Designing a minibinder against a glutaredoxin domain-containing protein

The target is a glutaredoxin domain-containing protein from Sphaerotilaceae, possibly just one domain of it.

Target sequence: MPSALTAAQRRELALFVAVVLTATLAWEGWGLWRTSQQDQALRAVVQPGDLRLISSVTCPFCTQARLRLREAQVPFSECFIERDAACAAEFQAHGAPGTPLVLVRGQAQLGFRAERVVQALQARRQAAERGR

Starting binder: MSEGEEILERMLERVDEMYEENPNPEVVAEEASEIMLEELEEEEFEAFVEAMFFSSYEGREEYRRAKSREEVRRKMEPHLTLIFLDHLLSR

Computed backbone of the complex, before any changes:
């Protein structure tokens, strides 16, 4: 039969629980900080006309991207391949690789990733600075 | 219009009806996604999974890793909740 925990065992268990809770909170806080940094970077580099989503009405990752971009107040345009014949034609012209198809100043990316968008726009800015 | 798109349109009509009875978008979106995924017949489920996951780049990988219909349903449910919530908040 297990006896009641001794004072030393309770202290050791409390330290373990505290370490686990601290590590969990640190991990979640780091994740929130990274997302916030990505959103700030998007706002800093994305200008109206830079970002276009070719989306599907049934695509949950299109919905995720839309909601994230709206929340971060990042300008973008969006069209739906089921509702807009020009949108569908553009999607097919890229080989219909899957939605969302993310066009960053006309350059296609498969799926929305904030860091890829930021990197592409920063690279264009750096190239323009060097070529001057 | 694809079978998956037709399924989604029927779902959204029911979501609107549920919202009229209880105008809480988060609750309706969560309840509707759970209920409506459970109701799909096998053929409808496969068509809907194709429409939601195979049309998207990231979804094809997520579906490929799933081992069972129940695991696919669990992965789909939060995504469908977001689609319903976006629909209700955009009205």
């Amino acid at each position: 039969m297990p006896s009641a925990l001794t004072a030393a065992q309770r202290r050791e268990l409390a330290l373990f629980v505290a370490v686990v809770l601290t590590a969990t909170l640190a991990w979640e806080g780091w994740g929130l900080w990274r997302t916030s940094q990505q959103d700030q970077a998007l706002r800093a580099v994305v200008q109206p006309g830079d970002l276009r989503l070719i989306s599907s009405v049934t695509c949950p990752f299109c919905t995720q991207a839309r909601l994230r971009l709206r929340e971060a107040q990042v300008p973008f345009s969006e069209c739906f391949i089921e509702r807009d014949a020009a949108c569908a034609a553009e999607f097919q012209a890229h080989g219909a690789p899957g939605t969302p198809l993310v066009l960053v100043r006309g350059q296609a990316q498969l799926g929305f990733r904030a860091e890829r968008v930021v990197q592409a726009l920063q690279a264009r800015r750096q190239a323009a600075e060097r070529g001057r | 219009m694809s079978e998956g798109e037709e399924i989604l349109e029927r779902m959204l009509e029911r979501v609107d009806e549920m919202y009229e009875e209880n105008p809480n978008p988060e609750v309706v979106a969560e309840e509707a996604s759970e209920i409506m995924l459970e109701e799909l017949e096998e053929e409808e489920f496969e068509a809907f999974v194709e429409a939601m996951f195979f049309s998207s780049y990231e979804g094809r990988e997520e579906y490929r890793r799933a081992k069972s219909r129940e695991e696919v349903r669990r992965k789909m449910e939060p995504h469908l909740t977001l689609i319903f919530l976006d629909h209700l908040l955009s009205r």

None of these binders has been made or tested, so every structure and binding effect here is a prediction.

1. Problem: What does L8V do in the binder's first helix? Solution: Predicted binding is weaker. Leu8 rests against the target's Thr58, and so does the shorter Val8, while the binder's Ser90 gains a hydrogen bond to the target's Arg70. Valine probably covers the threonine less well, and the parent sequence keeps its leucine.

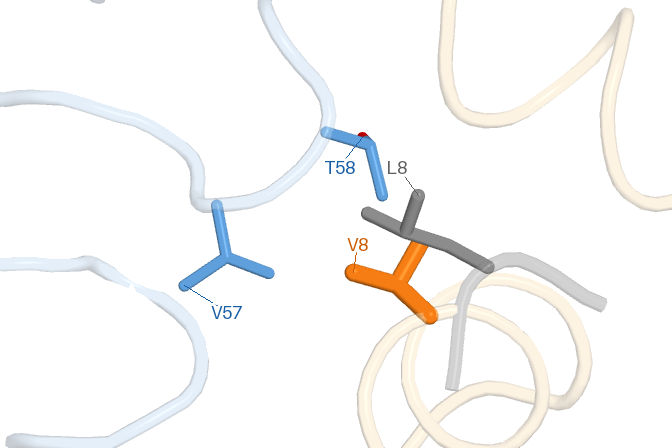
L8V near the target's Val57 and Thr58, with the old side chain in gray, the new one in orange and target residues in blue. The close-ups each come from a single predicted structure, whose polar contacts are dashed; the description keeps to bonds found in a majority of the models.

2. Problem: How does I83L, in the fifth helix, compare with the parent sequence? Solution: It is predicted to be harmful. Ile83 sits against the target's Pro60 and Thr63, but with leucine the binder cannot be placed reliably. The two side chains are isomers that branch at different carbons, which suggests that shape matters here as well as hydrophobicity. Ile83 stays.

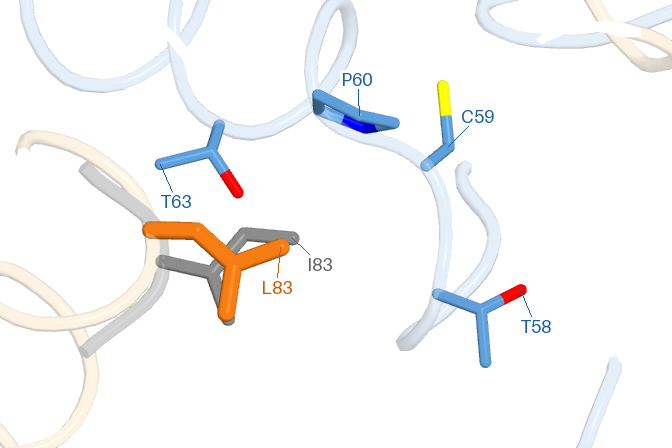
I83L beside the target's Thr58, Cys59, Pro60 and Thr63.

3. Problem: What happens with S56Y, in the loop between the third and fourth helices? Solution: Predicted affinity is lower, and the candidate is dropped. Ser56 lies against the target's Phe61, and Tyr56 reaches Pro60 as well. The added contact brings no benefit, perhaps because a large ring is awkward to fit into this short turn.

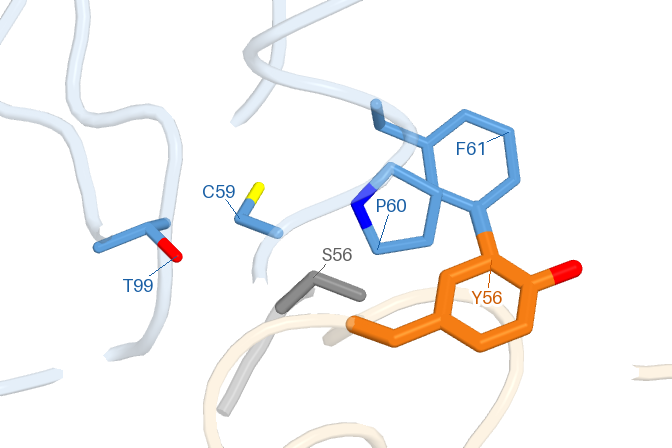
S56Y with the target's Cys59, Pro60, Phe61 and Thr99.

4. Problem: What is the effect of I83M in the fifth helix? Solution: This mutation is predicted to be helpful. Met83 keeps isoleucine's contacts with the target's Pro60 and Thr63 and extends to Thr58. A flexible, unbranched chain can plausibly follow this surface farther than either isoleucine or leucine. The candidate becomes the parent sequence.

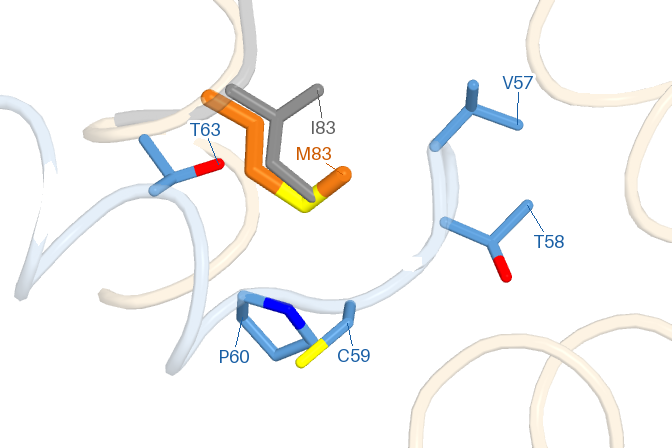
I83M among the target's Val57, Thr58, Cys59, Pro60 and Thr63.

5. Problem: How do E58Y and E62R fare together in the fourth helix? Solution: The pair gives weaker predicted binding and is not kept. Tyr58 retains Glu58's contact with the target's Phe61 and adds Gly111, while the binder's Tyr57 settles against Leu110. Glu62 grazes Phe61, whereas Arg62 makes no lasting contact. The helix also becomes less negative, which may matter, but neither mutation can be singled out.

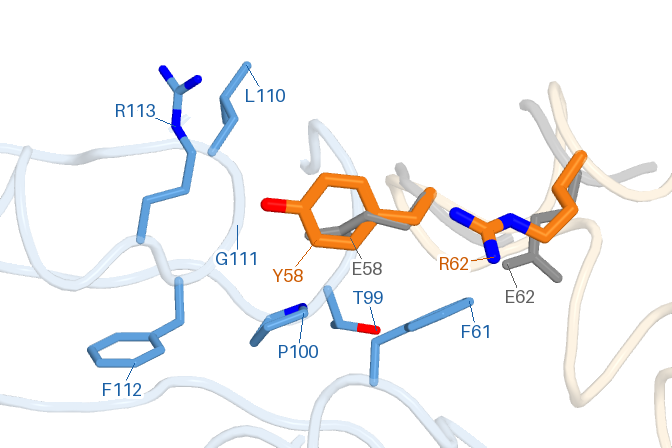
E58Y and E62R, with the target's Phe61, Thr99, Pro100 and Leu110 through Arg113.

6. Problem: What about E62Y alone, in the same helix? Solution: Predicted affinity falls, so Glu62 stays. Tyrosine turns a glancing contact with the target's Phe61 into a fuller one, but the binder's His79 loses its hydrogen bond to the target's Gln64. Pairing aromatic rings is often favorable, though here it may shift the neighboring interface.

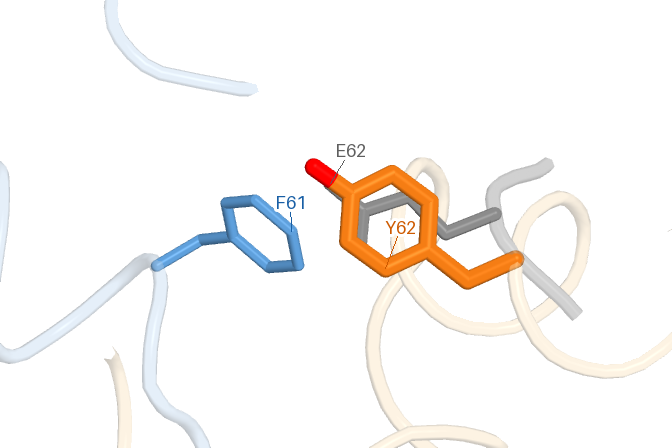
E62Y next to the target's Phe61.

7. Problem: Does E41S, in a binder loop, make a difference? Solution: It is predicted to be harmless, with no clear gain either. Neither Glu41 nor Ser41 keeps up any contact with the target, which probably explains why the charge can go with so little effect. The parent sequence is unchanged.

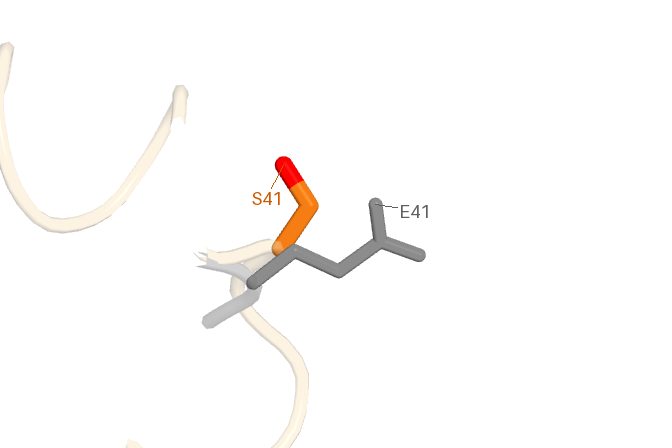
E41S, with no target residue close enough to be drawn.

8. Problem: What comes of combining the loop mutation S56A with L82W in the fifth helix? Solution: Predicted binding is much weaker. In the parent sequence, Ser56 brushes the target's Cys59, Phe61, Gly98 and Thr99, and Leu82 leans on Gln64 and Leu67. The candidate has no trustworthy bound arrangement and is discarded. The missing hydroxyl, the bulk of tryptophan or both could be responsible.

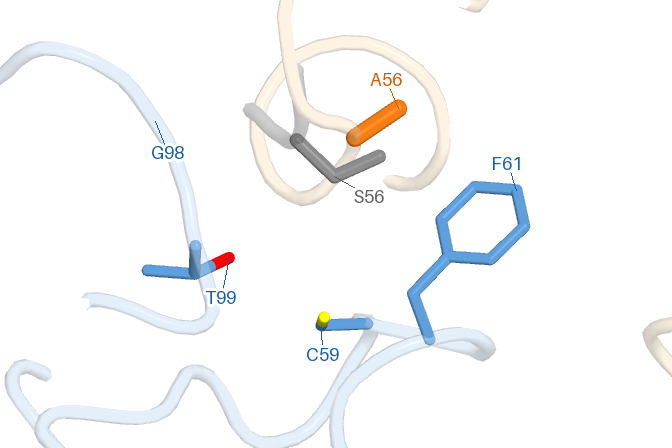
S56A with the target's Cys59, Phe61, Gly98 and Thr99.

9. Problem: How does the binder respond to M52T in the third helix and G59V in the fourth? Solution: Predicted affinity drops sharply, and neither mutation is kept. Met52 normally lies on the target's Pro60, and Gly59 just skims Phe61. With both changed, the binder's position becomes uncertain. Threonine and valine branch close to the backbone, which helices tend to disfavor, and valine needs room that glycine does not.

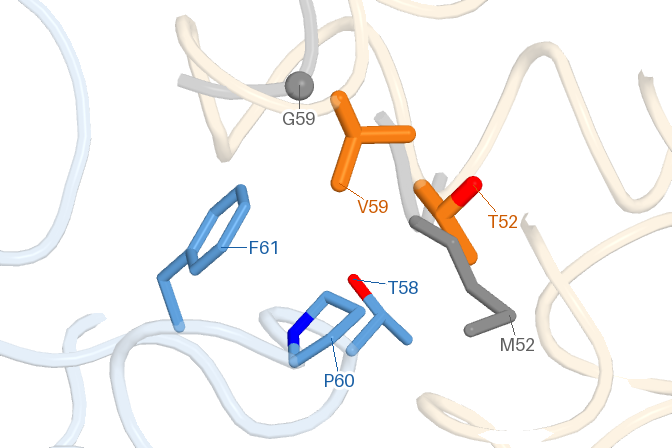
M52T and G59V near the target's Thr58, Pro60 and Phe61.

10. Problem: What do E5G and L8I do to the first helix? Solution: Together they are predicted to be very harmful. The parent sequence sets Glu5 against the target's Val57 and Glu82, and Leu8 against Thr58, but the candidate finds no dependable placement. Glycine removes a side chain and may loosen the helix, while isoleucine, like valine earlier, may fit Thr58 poorly. Both are rejected.

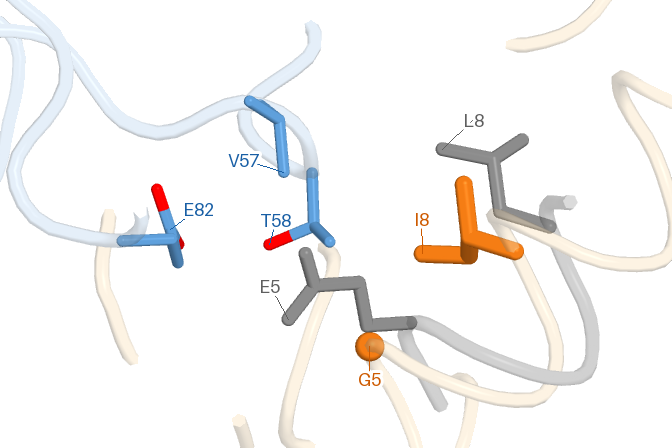
E5G and L8I facing the target's Val57, Thr58 and Glu82.

11. Problem: What follows from E5S in the first helix plus L82F in the fifth? Solution: The candidate has far lower predicted affinity and is set aside. Ser5 gives up Glu5's contacts with the target's Val57 and Glu82 and only grazes Thr58. The binder's Phe82 keeps leucine's contact with Leu67 but loses Gln64. Although the binder's Tyr57 gains the target's Leu110, thinner contact at either mutated site could explain the decline.

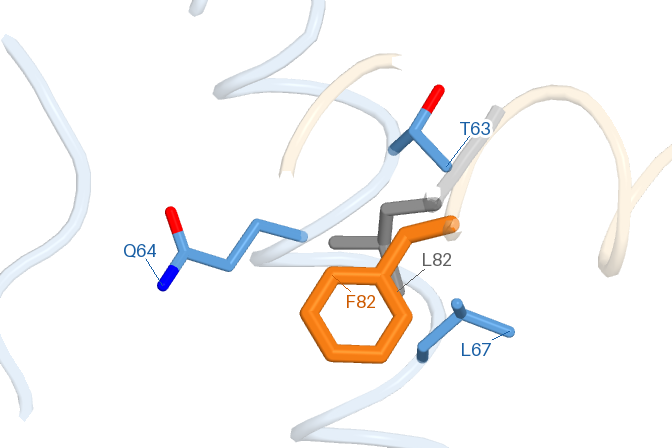
L82F beside the target's Thr63, Gln64 and Leu67.

12. Problem: Where do S56G in the loop and D86R in the fifth helix take the design? Solution: Predicted binding weakens greatly, and the parent sequence stands. Asp86 lies against the target's Thr63 and Leu67 and forms salt bridges with Arg66 and Arg70. The candidate cannot be positioned with confidence. Putting arginine opposite those positive charges is a likely cause, but glycine also removes Ser56's side chain and may make the loop floppier.

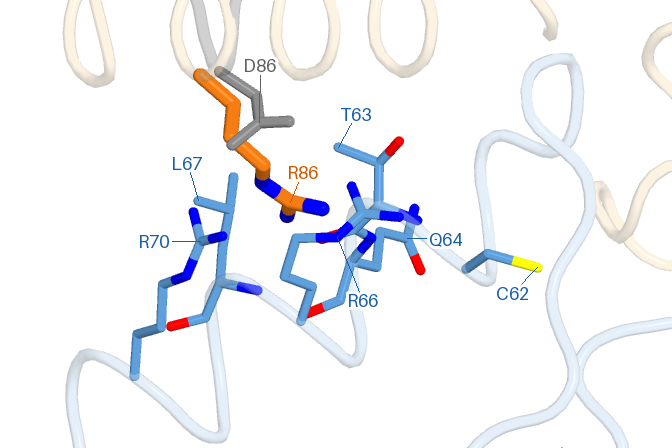
D86R, laid onto the earlier design's pose, with the target's Cys62, Thr63, Gln64, Arg66, Leu67 and Arg70.

13. Problem: What is the result of S55E in the third helix with D86G in the fifth? Solution: The combination is predicted to be severely harmful and is dropped. No convincing complex emerges. Glycine cannot make Asp86's salt bridges to the target's Arg66 and Arg70. Ser55 hydrogen-bonds to the target's Thr99 through its backbone, and a longer, charged side chain might obstruct that close approach. Their separate effects are unknown.

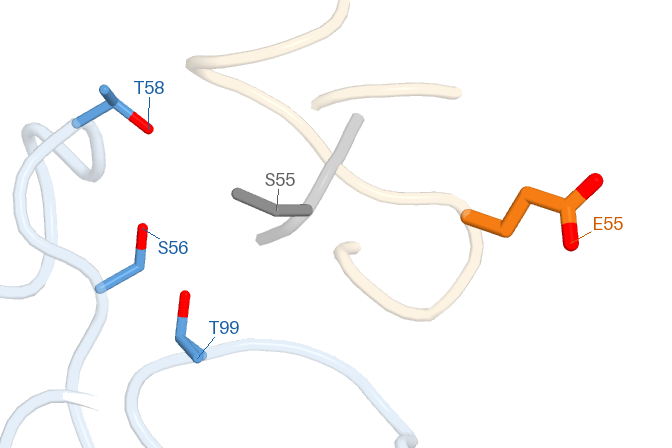
S55E, laid onto the earlier design's pose, near the target's Ser56, Thr58 and Thr99.

14. Problem: How does M52S behave on its own in the third helix? Solution: Predicted affinity is about the same. Methionine's contact with the target's Pro60 gives way to light touches on Thr58, Cys59 and Pro60. Elsewhere the binder's Phe53 meets Phe61, and its His79 loses the hydrogen bond to Gln64. A large side chain seems optional at position 52, but the parent sequence retains Met52.

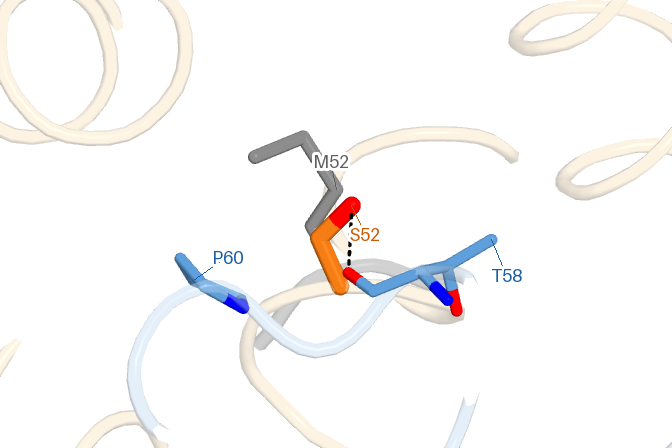
M52S near the target's Thr58 and Pro60.

15. Problem: What do I7V in the first helix and F48L in the third do as a pair? Solution: Predicted binding is much stronger, and this candidate becomes the parent sequence. Neither position holds a contact with the target, before or after. The binder's Glu5 gains the target's Thr58 and its Tyr57 gains Leu110, while His79 loses its hydrogen bond to Gln64 and Ser55 loses a backbone hydrogen bond to Thr99. These shifts do not explain so large a gain. Smaller hydrophobic side chains may let the binder's helices settle differently, though neither mutation can be credited alone.

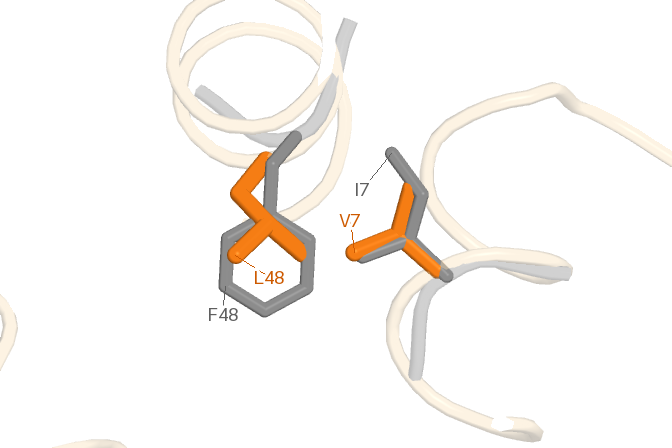
I7V and F48L, with no target residue near enough to be shown.

16. Problem: What changes with E58M in the fourth helix? Solution: Predicted affinity is lower, so Glu58 remains. Both side chains lie against the target's Phe61, and the contacts offer no explanation. Since the earlier tyrosine candidate also falls short, glutamate's charge may contribute something that a less polar side chain cannot.

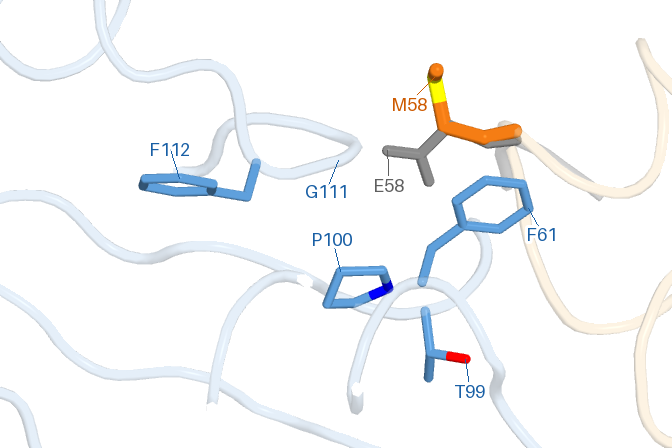
E58M with the target's Phe61, Thr99, Pro100, Gly111 and Phe112.

17. Problem: What does the charge reversal E9R do in the first helix? Solution: It is predicted to be harmless, leaving the parent sequence in place. Glu9 forms a salt bridge with the target's Arg83, whereas Arg9 has no persistent partner on the target. That bridge apparently contributes little, as is common for charge pairs that water can easily reach.

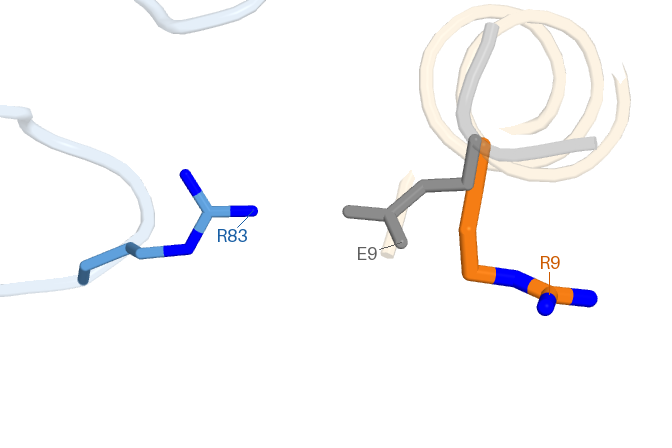
E9R and the target's Arg83.

18. Problem: How do M52I in the third helix and E58S in the fourth work out? Solution: Predicted binding is far weaker, and the candidate is not kept. Ile52 still meets the target's Pro60, Ser58 still meets Phe61, and the binder's Ser55 regains a backbone hydrogen bond to Thr99, so the contacts do not account for the loss. Removing Glu58's charge may be costly. Branching near the backbone at position 52 is another possibility, given the earlier results with threonine and serine.

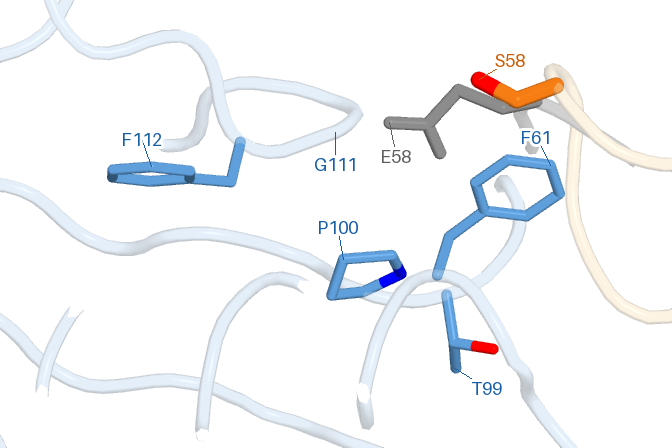
E58S with the target's Phe61, Thr99, Pro100, Gly111 and Phe112.

The best design overall is candidate 15, which carries I7V, F48L and I83M. Its interface is modelled with confidence, and its predicted binding is much stronger than the starting binder's.

Final binder: MSEGEEVLERMLERVDEMYEENPNPEVVAEEASEIMLEELEEEEFEALVEAMFFSSYEGREEYRRAKSREEVRRKMEPHLTLMFLDHLLSR

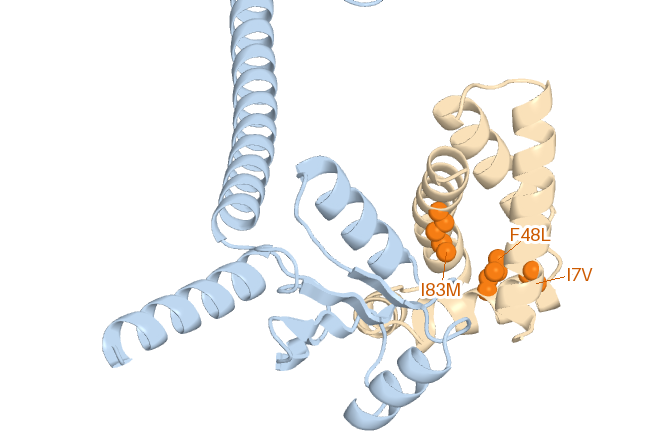
The whole final complex, with the target in pale blue, the binder in pale orange and side chains that differ from the start as orange spheres.

What does this target want from a binder? The predictions favor close, mostly nonpolar coverage of its Thr58, Pro60, Phe61, Thr63 and Leu67. On the binder, that means methionine at 83, leucine at 8 and probably at 82, and His79 against Pro60 and Phe61. They also favor keeping Asp86 opposite the target's Arg66 and Arg70, and Glu5 beside its Val57 and Arg83, although the mutations at binder positions 5, 82 and 86 all come in pairs.

The favored design also grips the target's loop from Pro97 to Thr99. The binder's Ser55 and Tyr57 pair backbone to backbone with Thr99, its small, polar Ser56 bonds to the same residue's backbone, and its Arg60 bonds to the backbone of Pro97. Nearby, the predictions prefer glutamate at binder positions 58 and 62. Away from the interface, they favor Val7 and Leu48 together, while tolerating Arg9, Ser41 or Ser52.

The predictions argue against leucine at binder position 83, valine at 8, and tyrosines added around the target's Phe61, even when they make more contact. Less certainly, they discourage large rings at binder position 82, threonine or isoleucine at 52, and any loss of negative charge at 86.